Interviewer: An arginine stands out at this site on the target, an Enterobacteriaceae acylphosphatase, just where a glycine-rich loop gives way to a helix.

The target's sequence is MAIDTPSGVQLRIRGKVQGVGFRPFVWQLAQQLRLHGDVCNDGDGVVVRLLEEPSQFIAALYQDCPPLARIDSVEHASLIWERAPTDFAIRQSAGGAMTRK

The starting minibinder's sequence is SFDKIFDYVASLYESGGPPPEVVVNFFKLLNKVRTEKQLEKIEKLVKKLLSDEKYADFYDDIRNNFEYMKEKYLKSLNQ

Backbone model:
Amino acid sequence: MAIDTPSGVQLRIRGKVQGVGFRPFVWQLAQQLRLHGDVCNDGDGVVVRLLEEPSQFIAALYQDCPPLARIDSVEHASLIWERAPTDFAIRQSAGGAMTRK
Amino acid sequence: SFDKIFDYVASLYESGGPPPEVVVNFFKLLNKVRTEKQLEKIEKLVKKLLSDEKYADFYDDIRNNFEYMKEKYLKSLNQ
């Protein structure tokens, strides 16, 4: 049972957050704040997973939100990492083969 | 500088670099457009990215942000 796995947080971000450059924005913010984890689009918005405590990241999301985007909500959930992430990555969109051209 | 970031992005793209990394650096480049020649370079790059199926996951992000940047640039000329 007791494999030491790091805890973290999942953030589900809803609003006008797809197709507006939101994932690259999240990536840049994670670099500035030295955060680890990932971000992807799914069917309902953007999912960000973080190793670190999210308060500073969430504040910056609202303060620096890209001009084409609108954040309507950020929902938190606990996360257990199978393995601590060593960087912050943009993952391919869920369900995601081709998108519309 | 625009030229250094552009050369990096172009090189990363041509060497088959990961699409997310190319896109992130492309967005940094959009923020540095100040001349018509730079806009022309960006337009050529956008055409390549939007015709490359490896970037399909980012087509809307690329297109919408390029159009937004272009509108801002043209507006700044038309004071």
């Amino acid at each position: 049972m007791a494999i030491d796995t790091p805890s973290g947080v999942q953030l589900r971000i809803r609003g006008k957050v797809q197709g507006v450059g939101f994932r690259p924005f999240v990536w840049q913010l994670a670099q500035q704040l030295r955060l680890h984890g990932d971000v992807c689009n799914d069917g309902d918005g953007v999912v960000v997973r973080l190793l670190e405590e999210p308060s500073q990241f969430i504040a910056a999301l609202y303060q620096d939100c890209p001009p084409l985007a609108r954040i309507d909500s950020v929902e938190h959930a606990s996360l257990i990492w199978e393995r601590a992430p060593t960087d912050f990555a943009i993952r391919q969109s869920a369900g995601g083969a081709m998108t519309r051209k | 500088s625009f030229d250094k970031i552009f050369d990096y992005v172009a090189s990363l793209y041509e060497s088959g670099g990961p699409p997310p990394e190319v896109v992130v650096n492309f967005f940094k480049l959009l923020n540095k457009v100040r001349t018509e020649k730079q806009l022309e370079k960006i337009e050529k790059l956008v055409k390549k990215l939007l015709s490359d199926e490896k970037y399909a996951d980012f087509y809307d992000d690329i297109r919408n942000n390029f159009e937004y940047m272009k509108e801002k640039y043209l507006k700044s000329l038309n004071q």

What kind of evidence do we have on the binder's mutations?

Designer: All the structures and binding outcomes here are computed, and none is measured. Each variant is compared with the parent, the best design up to that point.

Interviewer: Does the V24S, F27W, F58H variant bind less or more avidly than the parent?

Designer: Far less avidly, by prediction. In the parent, helix 2 residues V24 and F27 flank target P24, while loop residue F58 rests against target R23 and I90. The variant has no reliable pose. Disrupted hydrophobic packing is a plausible cause, though no single mutation can be blamed.

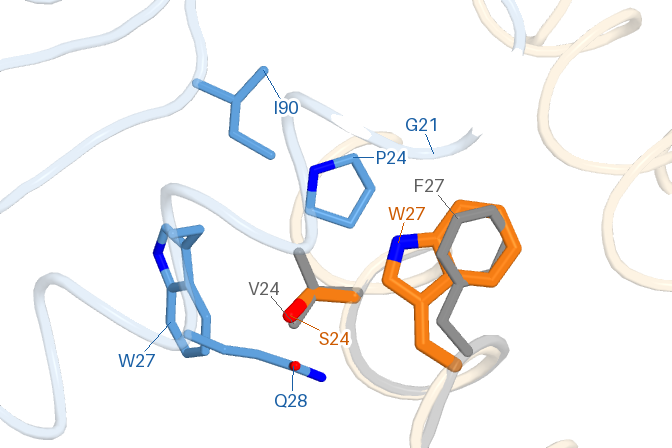
F27W and V24S overlaid on the parent's pose near target G21, P24 and W27, with old side chains gray, new ones orange and target residues blue. Here and below, any dashes link polar atoms that lie close in one sampled model; the text goes by what most predictions agree on, which may be fewer bonds.

Interviewer: Tell me what V24M, E53Q and N65F do to affinity.

Designer: They lower predicted affinity. The binder shifts: its residue 24 leaves target P24 and W27 for A89, and residue 65 trades a hydrogen bond to target V20's backbone for contact with target P24 and Q28. Binder D61 also loses its bond to that backbone. Loop position 53 makes no lasting contact either way. The bulkier side chains may not fit the original arrangement.

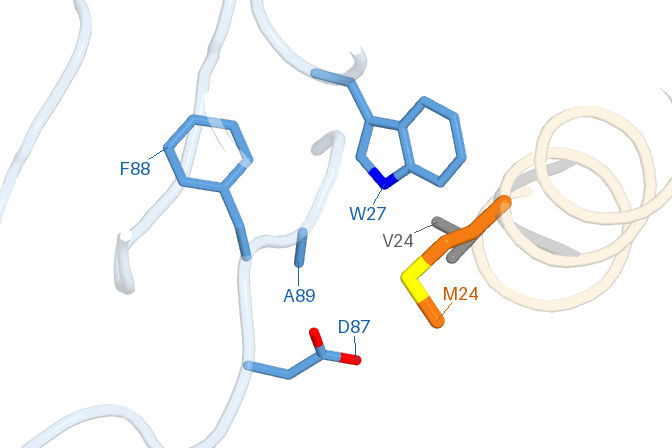
V24M near target W27 and A89, with the parent overlaid on the new pose.

Interviewer: Does D60R make the association less stable?

Designer: Yes, far less stable in the model. D60, on binder helix 4, lies against target G19, and this mutation alone leaves no trustworthy pose. Arginine's length or positive charge may be unwelcome beside the loop leading to target R23.

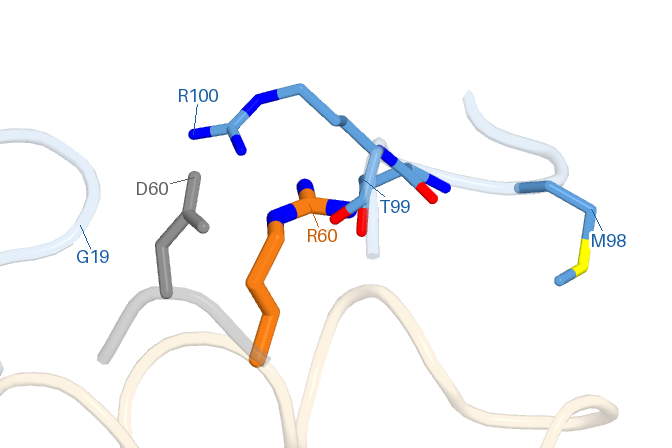
D60R overlaid on the parent's pose near target G19, M98, T99 and R100.

Interviewer: With K32Y and N65I, is binding less or more avid?

Designer: It is predicted to be more avid, so this becomes the parent. On helix 4, residue 65 gives up its hydrogen bond to target V20 and meets target L68, while binder F27 and L30 gain target V20 and P67 respectively. Position 32 has no persistent contact before or after, so I suspect isoleucine suits this hydrophobic patch, although its effect is not isolated.

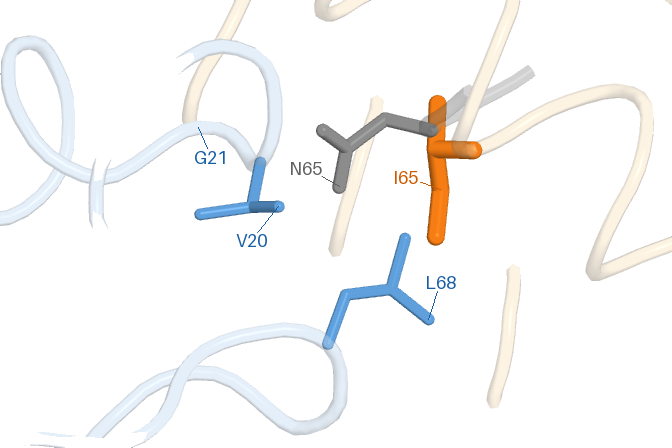
N65I beside target V20, G21 and L68.

Interviewer: What do P20M, V24R and D61H do to affinity?

Designer: They sharply lower computed affinity, and no dependable pose emerges. The parent's D61 hydrogen-bonds to the backbone of target V20 and G21 and forms a salt bridge with target R23, a combination histidine is unlikely to reproduce. But binder P20, against target W27 and I90, and binder V24, against target P24 and Q28, change too.

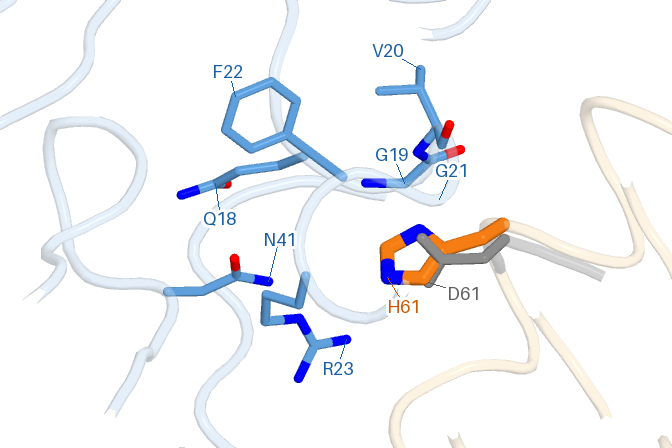
D61H overlaid on the parent's pose near target G19, V20, G21 and R23.

Interviewer: Do F27A, L30A and E71K destabilize the association?

Designer: No, the modelled association becomes more stable, and all three carry forward. Binder residue 27 leaves target V20 and G21 and only grazes P67. Binder A30 keeps its contact with target P67, and position 71 stays off the interface. Meanwhile binder P20, V24 and I65 gain target P24, F25 and V20 respectively. A slimmer helix 2 may let the binder settle closer.

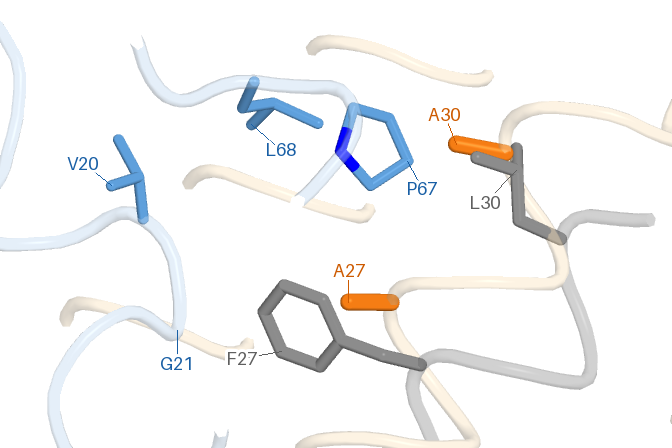
F27A and L30A near target V20, G21, P67 and L68.

Interviewer: Does the N25G, D57A variant bind less or more avidly?

Designer: About equally avidly, by prediction, so the parent stays. Binder residue 25 loses a faint contact with target Q28. Residue 57 loses its salt bridge to target R23 but keeps the hydrogen bond from its own backbone, suggesting that this salt bridge is dispensable.

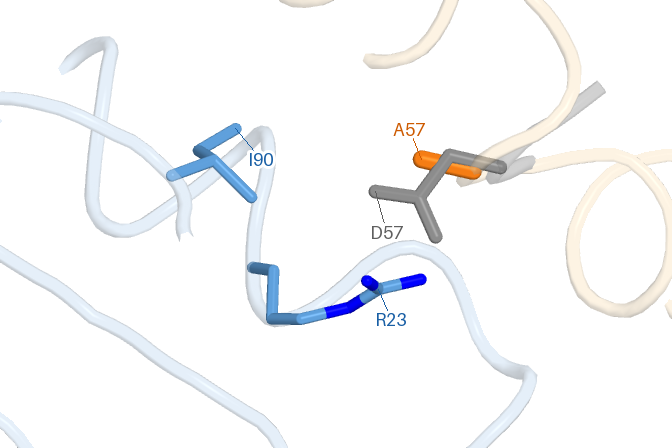
D57A beside target R23 and I90.

Interviewer: Tell me how V23Y and N64L affect affinity.

Designer: Expected affinity falls steeply, and the variant cannot be placed with confidence. In the parent, V23 touches target P24 and N64 hydrogen-bonds to target G19's backbone. Leucine's side chain cannot make that bond, and tyrosine may crowd the proline. Either could be responsible.

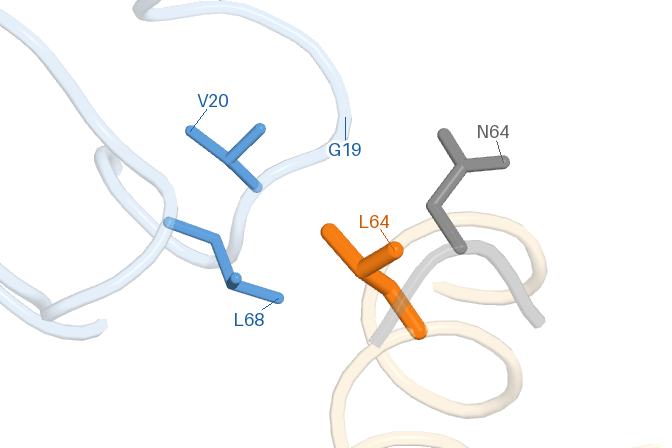
N64L near target G19, V20 and L68.

Interviewer: Is the complex less stable with E21K and I65F?

Designer: Yes, it is predicted to be much less stable. Binder K21 still meets target W27, and F65 adds target G21 to V20 and L68. However, binder V24 and A30 lose target F25 and P67 respectively. The larger ring may prop helix 2 away, though the charge reversal could also matter.

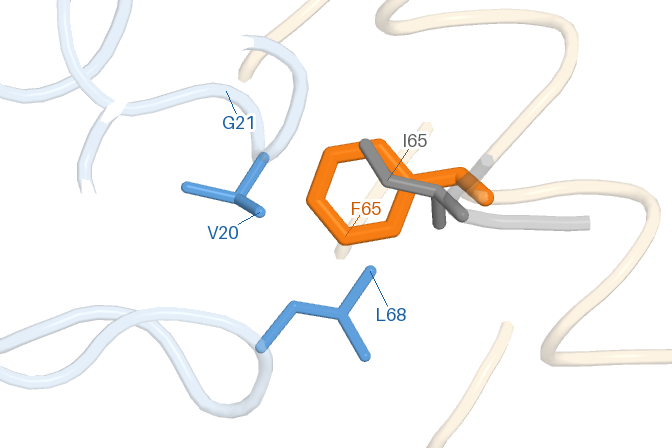
I65F beside target V20, G21 and L68.

Interviewer: Is the A30L, D57E, Y68F variant a less or more avid binder?

Designer: Far less avid in the model. The contacts do not explain it: binder L30 keeps target P67 and adds L68, E57 keeps its bonds to target R23, and F68 lies against target L68 as the tyrosine does.

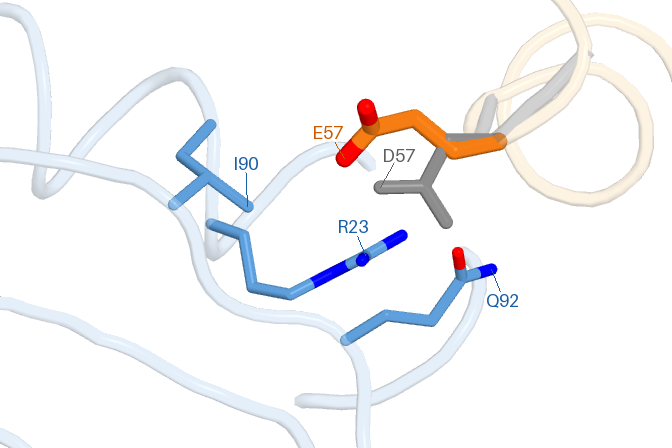
D57E near target R23, I90 and Q92.

Interviewer: What does V24A do to affinity?

Designer: It raises predicted affinity, and this variant becomes the parent. Alanine keeps target P24 and Q28 while giving up F25, and binder E21 gains a hydrogen bond to target Q28. As the only mutation, V24A earns the credit. Its smaller side chain probably lets helix 2 fit more comfortably against the target's helix.

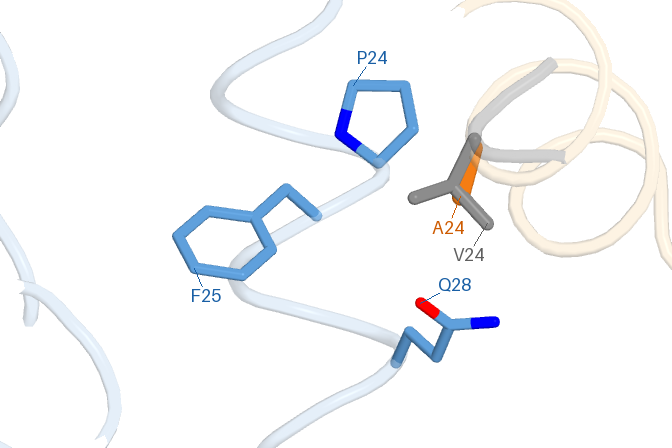
V24A beside target P24, F25 and Q28.

Interviewer: Do E21L, A24F and N31F make the association less stable?

Designer: Yes, computed stability drops. Binder L21 keeps target W27 but loses the hydrogen bond to Q28, F24 regains target F25, and residue 31 stays against target P67. The result fits a preference for little bulk at position 24, though the lost bond may contribute.

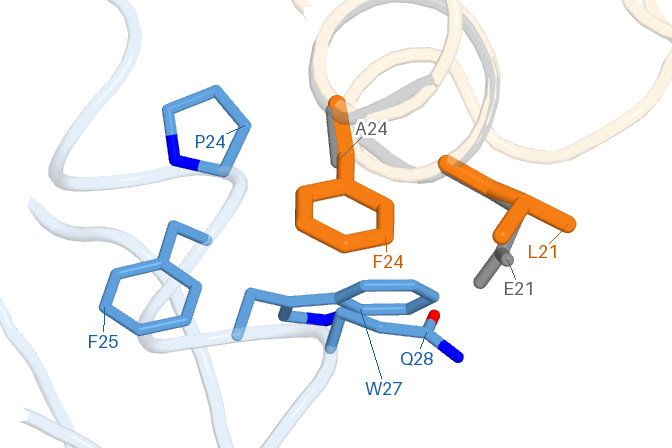
A24F and E21L near target P24, F25, W27 and Q28.

Interviewer: With E21V and D57E, does the binder hold on less or more avidly?

Designer: About equally, the prediction says, and the parent is retained. Binder V21 touches target W27 and Q28, while binder N25 takes over hydrogen bonding to Q28, perhaps compensating. E57 keeps its backbone bond to target R23, although the salt bridge and binder F58's contact with that arginine disappear.

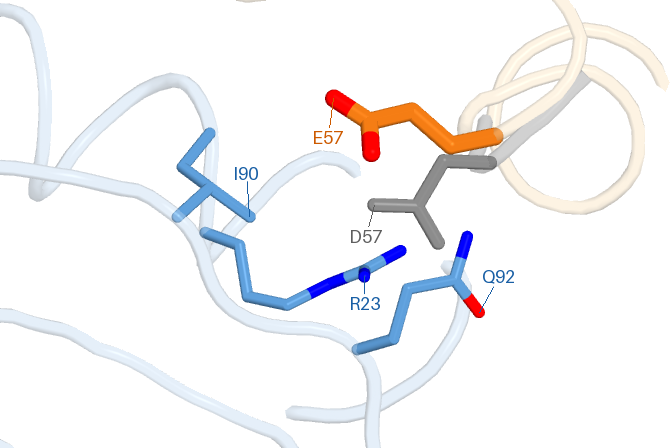
D57E beside target R23, I90 and Q92.

Interviewer: Tell me what A27V, N31M and D61Y do to affinity.

Designer: They lower modelled affinity greatly, leaving no credible pose. In the parent, A27 skims target P67 and N31 rests on it. Tyrosine at 61 removes the compact carboxylate that engages the target's loop backbone and R23. That is my main suspect, but like D61H, it comes with other mutations.

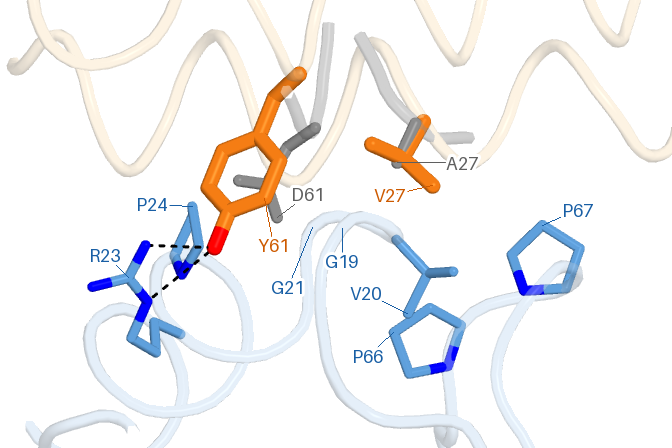
D61Y and A27V near target G19, V20, G21, R23 and P67.

Interviewer: Does V23W destabilize the complex?

Designer: Yes, severely, by prediction. The binder's valine sits against target P24, and with tryptophan there is no reliable placement. Together with the V23Y variant, this single mutation suggests there is no room for a large ring.

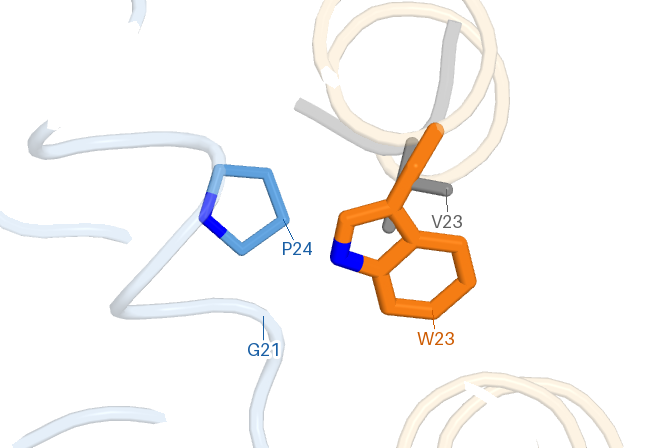
V23W near target G21 and P24.

Interviewer: Does the Y8E, Q38D variant bind less or more avidly?

Designer: About equally avidly in the model, so neither mutation is kept. These positions, on binder helices 1 and 3, have no regular contact with the target before or after, which may explain the tolerance. The hydrogen bond to target Q28 passes from binder E21 to N25.

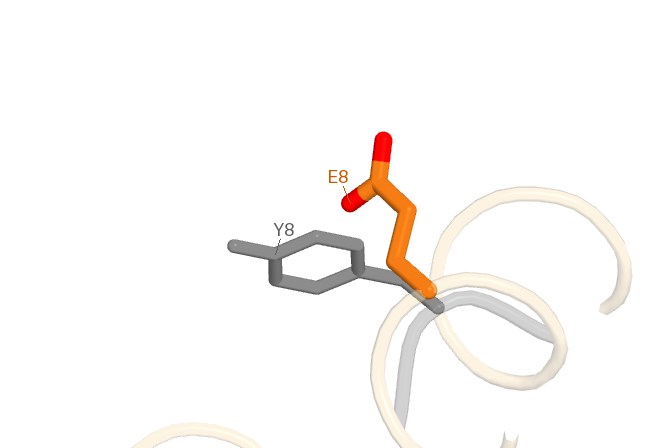
Y8E on the binder, with no target residue near enough to draw.

Interviewer: What happens to affinity with P20K, V23L and A27G?

Designer: Predicted affinity is far lower. Binder K20 keeps target W27 and I90 but loses P24, which L23 still touches, and G27 loses the slight contact with target P67. Binder P18, E21 and A30 also lose interactions, with target W27, Q28 and P67 respectively. Helix 2 may sit less well, since replacing proline and introducing glycine both increase backbone freedom, but the effects cannot be separated.

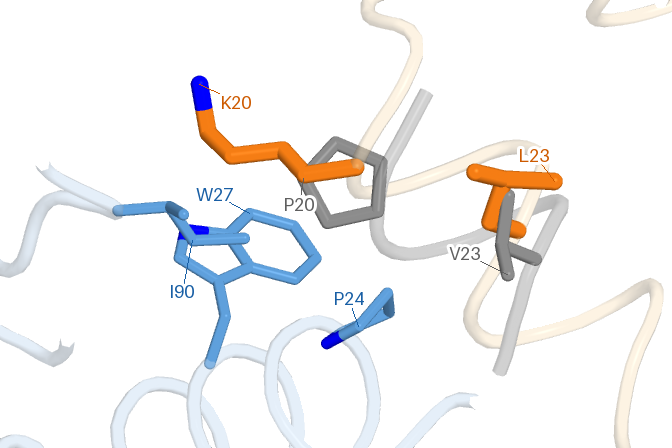
P20K and V23L near target P24, W27 and I90.

Interviewer: Which design is best overall?

Designer: The one carrying V24A, F27A, L30A, K32Y, N65I and E71K. It is predicted to bind far better than the start, with a confidently modelled interface.

Its sequence is SFDKIFDYVASLYESGGPPPEVVANFAKLANYVRTEKQLEKIEKLVKKLLSDEKYADFYDDIRNIFEYMKKKYLKSLNQ

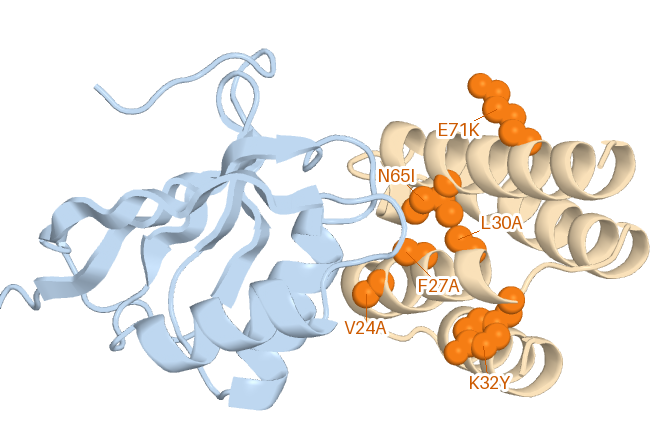
The whole final complex, with the target pale blue, the binder pale orange and side chains that differ from the start as orange spheres.

Interviewer: What does this target want from a binder?

Designer: On helix 4, the predictions favor short polar side chains facing the glycine-rich loop: D60 and N64 at target G19, and D61 bonding to the loop backbone and target R23. Beside them, isoleucine at 65 covers target V20 and L68, with binder Y68 also against that leucine. In the binder's loop, F58 covers target R23, P24 and I90, while residue 57 seems to contribute mainly through its backbone.

On helix 2, they favor a low, mostly nonpolar face: P20 against target P24, W27 and I90, V23 and A24 around target P24, and alanines at 27 and 30 near target P67. The clearest things to avoid are arginine at binder position 60, tryptophan at 23 and extra bulk at 24. Replacing D61 or putting phenylalanine at 65 also looks unfavorable, though that evidence comes only from combined mutations.